# Shaping a nanobody against Mobile mystery protein B

The target is Mobile mystery protein B from Actinomycetota, and the sequence used here may be a single domain of it.

Target sequence: MHDADLGEEPPGATPLEDEELEGLKPAWIATRGDLNEAEFDNILAAQQAWDRRRLNMARLLDDKTIRDLHRDMFGEVWDWAGTYRRTEKNIGIDPIRISVAVHDLVEDAKYWFDTDDPLAFDNAAVKFHHKLVSVHPFPNGNGRHAREMTDLLLRAVSRPPFTWGGGANLGSDNAVRNTYIRALREADFGDYATLNEFVRS

Starting nanobody (VHH): QVQLVEYGGGSVQAGGYLRLSCVASGSVSSIDLTGWYRQAPGKERELVASITSSGITFYADSVKGRFTISRDNAKNTVYLQMNSLKPEDTAVYYCAARVIRGGFRNYWGQGTQVTVSS

Backbone model:
Amino acid sequence: MHDADLGEEPPGATPLEDEELEGLKPAWIATRGDLNEAEFDNILAAQQAWDRRRLNMARLLDDKTIRDLHRDMFGEVWDWAGTYRRTEKNIGIDPIRISVAVHDLVEDAKYWFDTDDPLAFDNAAVKFHHKLVSVHPFPNGNGRHAREMTDLLLRAVSRPPFTWGGGANLGSDNAVRNTYIRALREADFGDYATLNEFVRS
Amino acid sequence: QVQLVEYGGGSVQAGGYLRLSCVASGSVSSIDLTGWYRQAPGKERELVASITSSGITFYADSVKGRFTISRDNAKNTVYLQMNSLKPEDTAVYYCAARVIRGGFRNYWGQGTQVTVSS
């Protein structure tokens, strides 16, 4: 690992362990701002590449696709991109259970998305998003990854992507992020009302 | 299966305090998240606080700085310490638990009444 001091994460963020920080690839990254810029560029490139692929639901709802998207979104920055975490985190499930939990999620989601009712599809997309962030499969980037996975699923059936609170930066401390975090905490106990409203707000 | 029983409700004067307990039984090792909800008459149920199996907490804005959630793993018990109680805290308080075995499942207690008189 380089000697970069990335500082503290925003409130509610997931800190990286020392071994995960050692996975930082670009030598020029010295500050949190440098990291944010590098990740933003990587994610933008991945979004453009995946928009061109036109994957269908069956291909998107697959363990490998979930890992491949994360690798493409973060792989220019992190050597662990696309690999499930092995570390215990302050959020998410026991690392030893991640592979099975993701498999079960994508299999369950095939049932949830078996509908032609637009509202039922949106509700399924919200549930998929929430359960994926709850598994928390990767060392970091899980929120951005799960939102991108969800928008790809919506696109696969020609539905408008979610607005995720009007395009606010959910990676920094602001009122829209606080609403998103509260919505996730309510959804943790099965109450999706706030999250359902948030995603198209 | 998980069963949850709430204890510690009652009546107090504004500015007082109460401590609620949520005792879990059954397949308790599968619980990854426990929370407190409340429902006042004529209002929707709202999340008050939650705590993960690793000890990470969340608080609703309306209770931050006044309520503290904590856990005692040896007793399979989650506590809600409620200080500086206000009449608007009057509600039935429910314990909820999330289990992540083969998927996510939610279990709810029967609730305990908290009444705060002015």

The site spans a helical stretch of the target from Arg182 to Phe189, another carrying Lys131 and Ser134, and a loop containing Asn90 and Ile93. The nanobody meets it with its three binding loops, CDR1 to CDR3, and part of its framework. Numbering is sequential along each chain and follows no antibody scheme.

All structures and effects here are a structural model's predictions, plausible but unconfirmed by experiment. Each step is compared with the current lead, the best design so far, and only mutations that improve on it are kept.

## The arginines of CDR3

What happens on changing the binder's arginine 101 to glutamate? Arg101 has no lasting contact with the target.

Result: The mutation is predicted to leave binding about the same, so the starting design stays. Glu101 finds no steady partner either, which probably explains the indifference, although binder Phe104 loses touch with target Lys131.

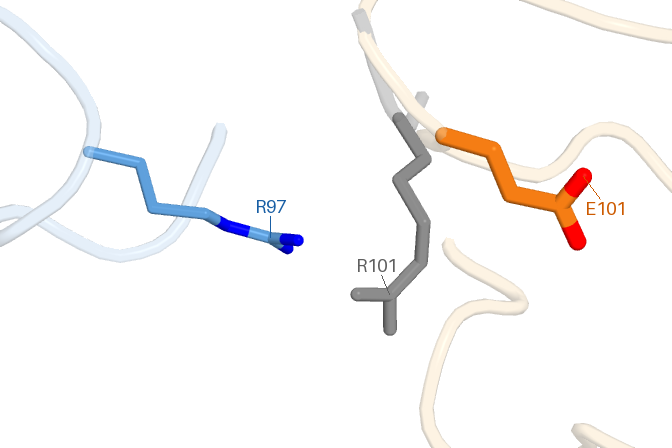
Arginine 101 to glutamate near target Arg97, with the old side chain in gray, the new one in orange and target residues in blue. Each close-up shows one of several predicted models, with close polar atoms joined by dashes; the description keeps to bonds found in a majority of the models.

What about arginine 98 to alanine? Binder Arg98 hydrogen-bonds to target Ser134 and lies against target Asp188, forming a salt bridge.

Result: This is predicted to boost binding and becomes the current lead. Ala98 rests against target Phe189, while binder Ile100 reaches target Ser134 and binder Arg101 reaches target Ile93. Removing the long side chain may let CDR3 settle differently, repaying the lost polar contacts, including a hydrogen bond from binder Asn106.

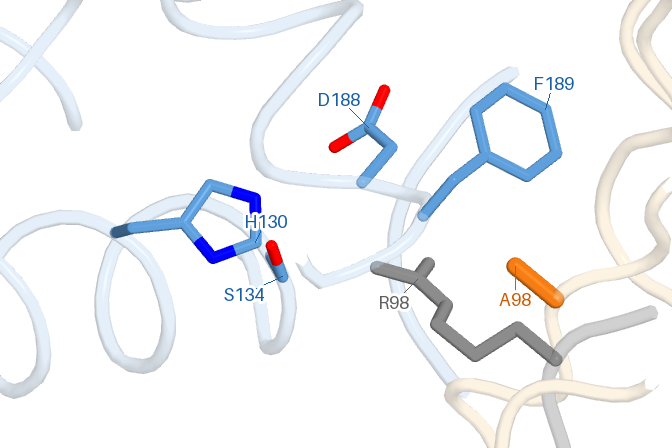
Arginine 98 to alanine, with target His130, Ser134, Asp188 and Phe189.

## CDR3 and CDR1 against the helices

How does the design respond to changing phenylalanine 104 to glutamine? Binder Phe104 leans on target Lys131.

Result: The variant is expected to be a much weaker binder and is dropped. Gln104 touches target Gly190, and it and binder Asn106 hydrogen-bond to the target backbone at Asp188 and Phe189, respectively. However, binder Tyr37 loses a backbone bond at target Glu186, and the new contacts of binder Ile100 and Arg101 disappear. The gains apparently fail to cover the losses.

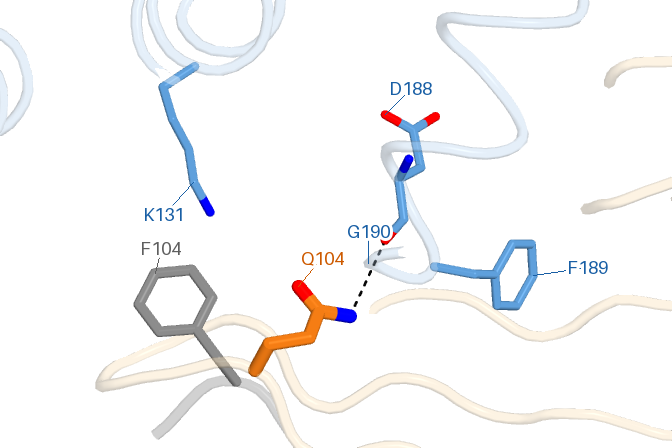
Phenylalanine 104 to glutamine near target Lys131 and Asp188, with the old binder laid onto the new pose.

What if threonine 34 to glutamate is paired with arginine 101 to leucine? Binder Thr34 only grazes target Phe189, and binder Arg101 sits against target Ile93.

Result: The pair is predicted to diminish binding, and neither is kept. Leu101 touches target Ile93 and Val135, Glu34 remains peripheral, and binder Ile100 leaves target Ser134. This step alone cannot assign the loss to either mutation.

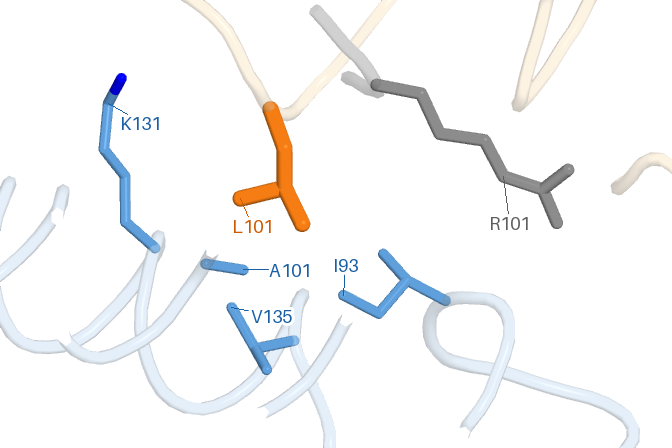
Arginine 101 to leucine near target Ile93 and Val135, with the old binder laid onto the new pose.

What does threonine 34 to glutamate do alone? Binder Thr34 again starts at the fringe of target Phe189.

Result: It too is predicted to be damaging and is set aside, so the glutamate could account for the previous loss. The contacts are essentially unchanged and do not explain why.

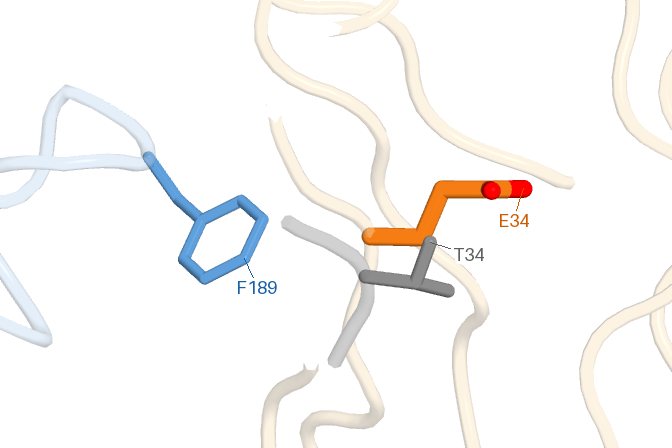
Threonine 34 to glutamate beside target Phe189.

What follows from changing alanine 98 to tryptophan? The methyl group of binder Ala98 contacts target Phe189.

Result: Binding is predicted to diminish sharply, and Ala98 stays. The variant cannot be placed reliably on the target. Together with the arginine result, this suggests little room for bulk here.

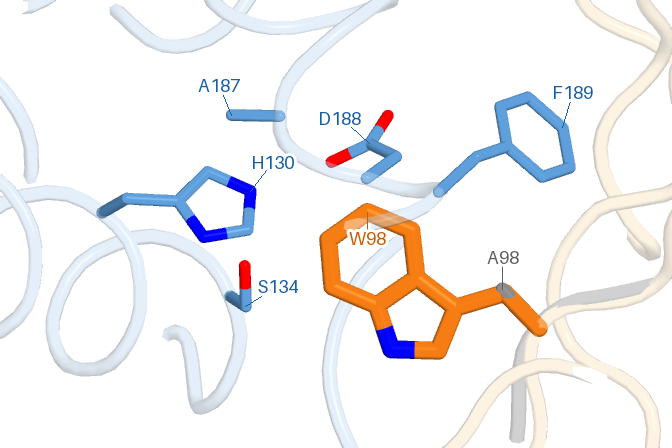
Alanine 98 to tryptophan, laid onto the earlier pose among target His130, Ser134, Asp188 and Phe189.

How do leucine 33 to valine, threonine 34 to glutamate and phenylalanine 104 to glutamine behave together? Binder Leu33 touches target Asp188 and Phe189, binder Thr34 skims that same ring, and binder Phe104 meets target Lys131.

Result: The trio is predicted to be advantageous, and all three enter the current lead. Val33 keeps target Phe189 but releases Asp188, which binder Ile100 now contacts. Gln104 hydrogen-bonds to target Lys131 and the Asp188 backbone and touches Gly190, while binder Asn106 regains its bond to the target Phe189 backbone.

Two of these mutations are unfavorable singly. Perhaps the shorter valine makes room for CDR3 to seat the glutamine better, but valine is never tested alone, so the credit belongs to the combination.

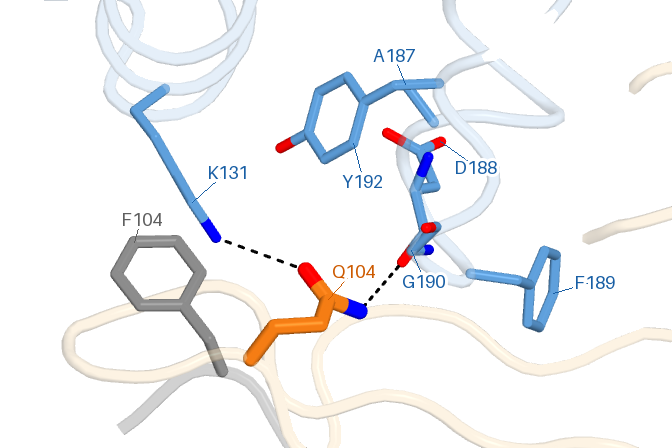
Phenylalanine 104 to glutamine near target Lys131, Asp188 and Gly190, with the old binder laid onto the new pose.

## CDR2 and the target's Asn90 loop

What comes of serine 54 to glycine with isoleucine 56 to glycine? Both binder residues lie against target Asn90, and Ser54 hydrogen-bonds to its backbone.

Result: This variant is expected to be a stronger binder and takes over as the current lead. Gly54 makes little contact, but Gly56 forms a backbone-to-backbone hydrogen bond with target Asn90. Binder Thr52 also bonds to that backbone, and binder Phe58 gains target Ile181. The two mutations may together let the loops align more closely.

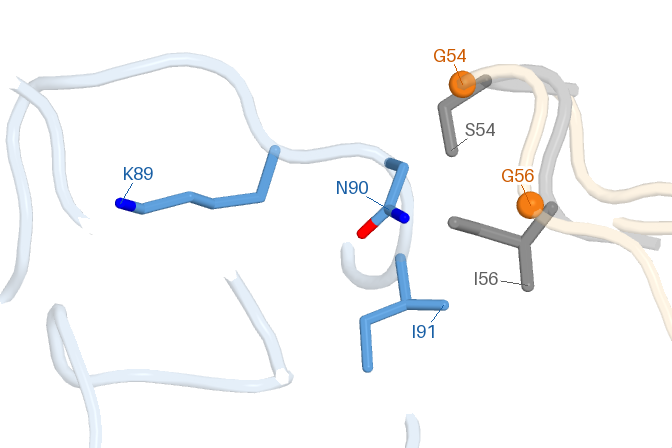
Serine 54 to glycine and isoleucine 56 to glycine, with target Lys89, Asn90 and Ile91.

And glycine 54 to tyrosine? Binder Gly54 just brushes target Lys89 and Asn90.

Result: Tyrosine is predicted to diminish binding and is not retained, despite resting on target Asn90 and Gly92. The contacts do not explain the loss, though a large ring may suit this turn poorly.

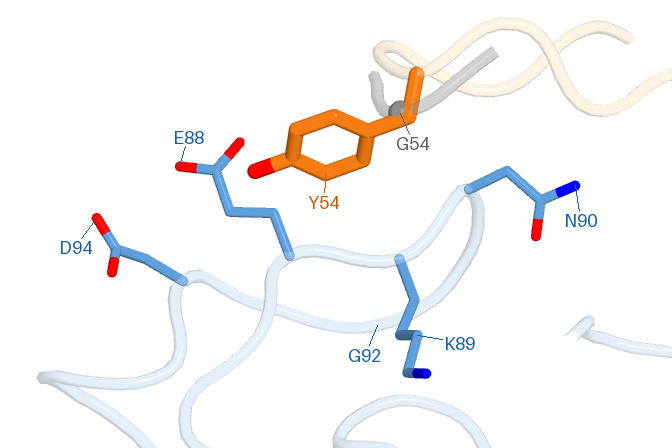
Glycine 54 to tyrosine, with target Lys89, Asn90 and Gly92.

What is the effect of serine 50 to asparagine plus threonine 52 to arginine? Binder Ser50 touches target Phe189, and binder Thr52 bonds to the target Asn90 backbone.

Result: The pair is predicted to be highly damaging and is discarded. No dependable arrangement of the complex emerges. Both replacements are larger, so crowding is plausible, but either could be responsible.

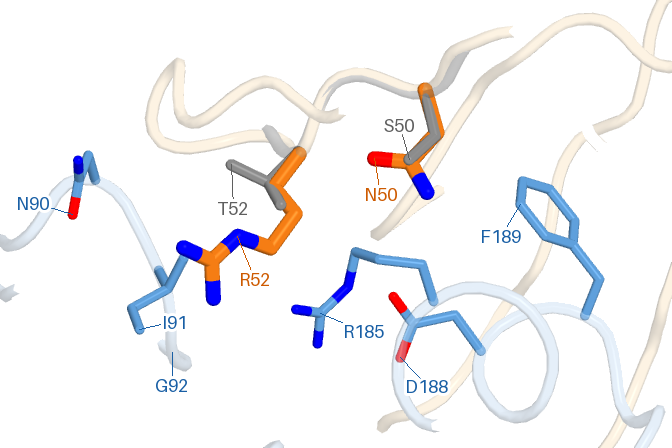
Serine 50 to asparagine and threonine 52 to arginine, laid onto the earlier pose near target Asn90, Arg185 and Phe189.

## The end of CDR3

What happens with asparagine 106 to glutamate? Binder Asn106 lies against target Phe189 and hydrogen-bonds to its backbone.

Result: A much weaker binder is expected, so Asn106 remains. Glu106 touches target Phe189 and Gly190 without that hydrogen bond, while binder Gln104 trades its Gly190 contact for a bond to the target Ala187 backbone. Glutamate's side chain cannot donate a hydrogen bond as an amide can, and its charge may be unwelcome near target Asp188.

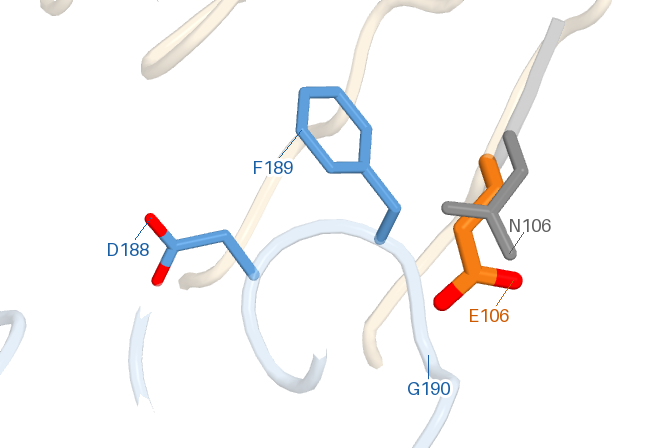
Asparagine 106 to glutamate, with target Asp188, Phe189 and Gly190.

What if asparagine 106 to glutamate comes with two reversions, glycine 54 to serine and glutamine 104 to phenylalanine? Binder Gly54 skims the target loop, while binder Gln104 and Asn106 supply hydrogen bonds to target Lys131, Asp188 and Phe189.

Result: This combination is predicted to diminish binding greatly, and the current lead stands. With no trustworthy placement, the cause is uncertain, but losing both CDR3 amides is a likely contributor.

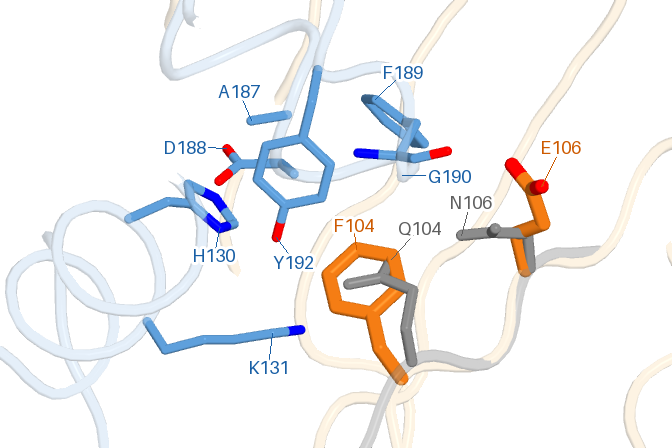
Glutamine 104 to phenylalanine and asparagine 106 to glutamate, laid onto the earlier pose near target Lys131, Asp188 and Phe189.

## Back at the Asn90 loop

How does glycine 56 to phenylalanine fare? Binder Gly56 pairs its backbone with that of target Asn90.

Result: The ring is predicted to be tolerated without a clear gain, so glycine stays. Phe56 preserves the backbone bond and touches target Gly12, Asn90, Ile91 and Arg185. That bond seems to matter more than side-chain size.

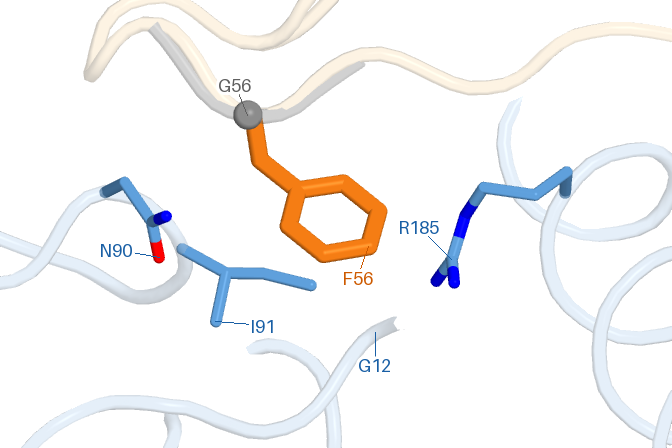
Glycine 56 to phenylalanine, with target Gly12, Asn90, Ile91 and Arg185.

What about valine 33 to isoleucine with glycine 54 to threonine? Binder Val33 contacts target Phe189, and binder Gly54 hardly reaches target Lys89 and Asn90.

Result: Predicted binding is about level, and neither mutation is adopted. Ile33 adds target Asp188, while Thr54 touches target Glu88 and Asn90 and bonds to the Lys89 and Asn90 backbone. These bonds may merely replace ones made with water.

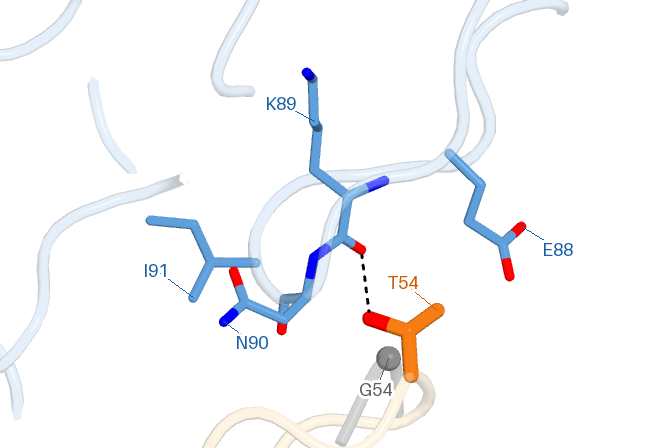
Glycine 54 to threonine, with target Glu88, Lys89, Asn90 and Ile91.

## Along the target helix from Ile181 to Phe189

What does phenylalanine 58 to glutamate do? Binder Phe58 lies across target Ile181, Arg182 and Arg185.

Result: It is predicted to be severely damaging and is rejected. The nanobody adopts a different pose, with Glu58 hydrogen-bonding to target Ser99. The ring probably covers nonpolar parts of the target's isoleucine and arginines, a role that an opposite charge does not fill.

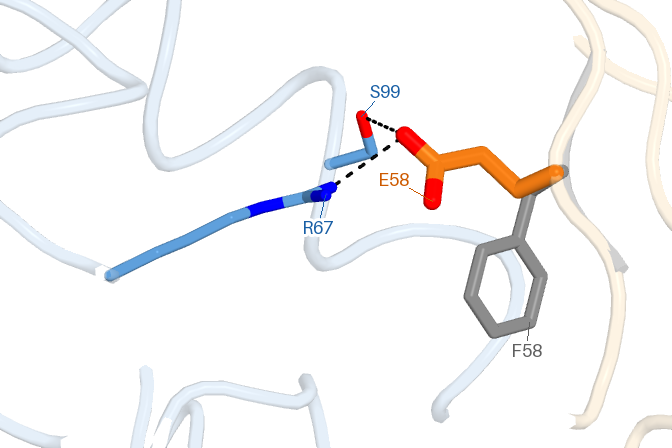
Phenylalanine 58 to glutamate near target Arg67 and Ser99, with the old binder laid onto the new pose.

How do valine 33 to tryptophan and alanine 97 to leucine work out? Binder Val33 rests on target Phe189, which binder Ala97 scarcely contacts.

Result: The variant is expected to be a far weaker binder and is not kept. Its position on the target is uncertain. Added bulk could crowd target Phe189 or disturb the nanobody's own loops, and the two mutations cannot be separated.

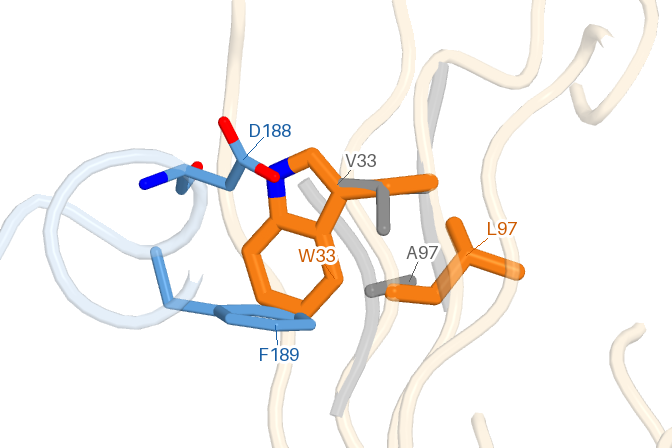
Valine 33 to tryptophan and alanine 97 to leucine, laid onto the earlier pose beside target Asp188 and Phe189.

And phenylalanine 58 to arginine? The binder's ring again starts against target Ile181, Arg182 and Arg185.

Result: This is predicted to diminish binding steeply, so Phe58 stays. No convincing complex forms in the model. Repulsion from the target's arginines may contribute, but the failure of both charges points to the loss of the ring.

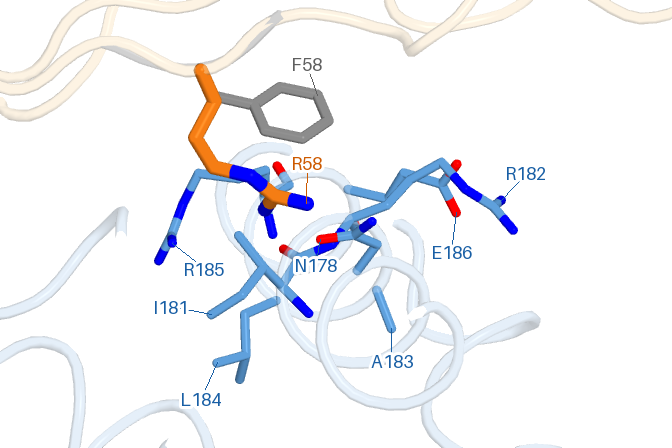
Phenylalanine 58 to arginine, laid onto the earlier pose near target Ile181, Arg182 and Arg185.

## The whole interface

The best design is the lead established by the two CDR2 glycines. It carries Val33, Glu34, Gly54, Gly56, Ala98 and Gln104, has a confidently modelled interface, and is expected to be a far stronger binder than the start.

Final sequence: QVQLVEYGGGSVQAGGYLRLSCVASGSVSSIDVEGWYRQAPGKERELVASITSGGGTFYADSVKGRFTISRDNAKNTVYLQMNSLKPEDTAVYYCAAAVIRGGQRNYWGQGTQVTVSS

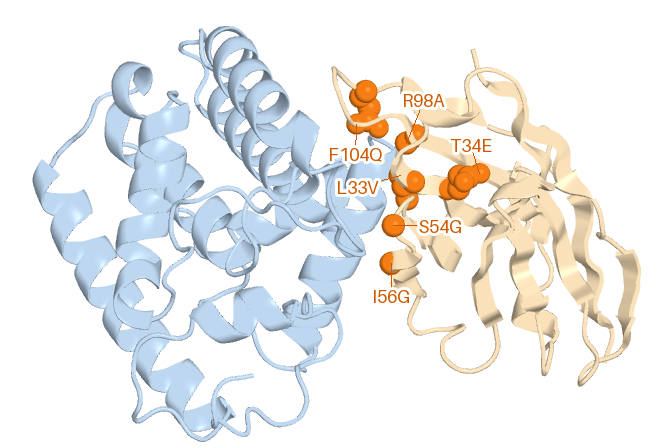
The final complex, with the target in pale blue, the binder in pale orange and side chains that differ from the start as orange spheres.

The predictions favor a snug cradle for target Phe189, built from binder Val33, Tyr37, Leu47, Ser50, Ala96 and Ala98. Position 98 does best small, and 33 suits a modest aliphatic side chain. Variants with tryptophan at either, or with larger residues at 50 and 52 together, fare badly.

Around that cradle, the predictions favor an aromatic ring over either charge at binder position 58, and hydrogen bonds to the target backbone from Thr52, the main chain of residue 56, Gln104 and Asn106. They disfavor glutamate at 106 and tyrosine at 54, while position 56 accepts glycine or phenylalanine. Binder Gln104 and Glu34 are favored only in combination with Val33, so those three are best carried as a set.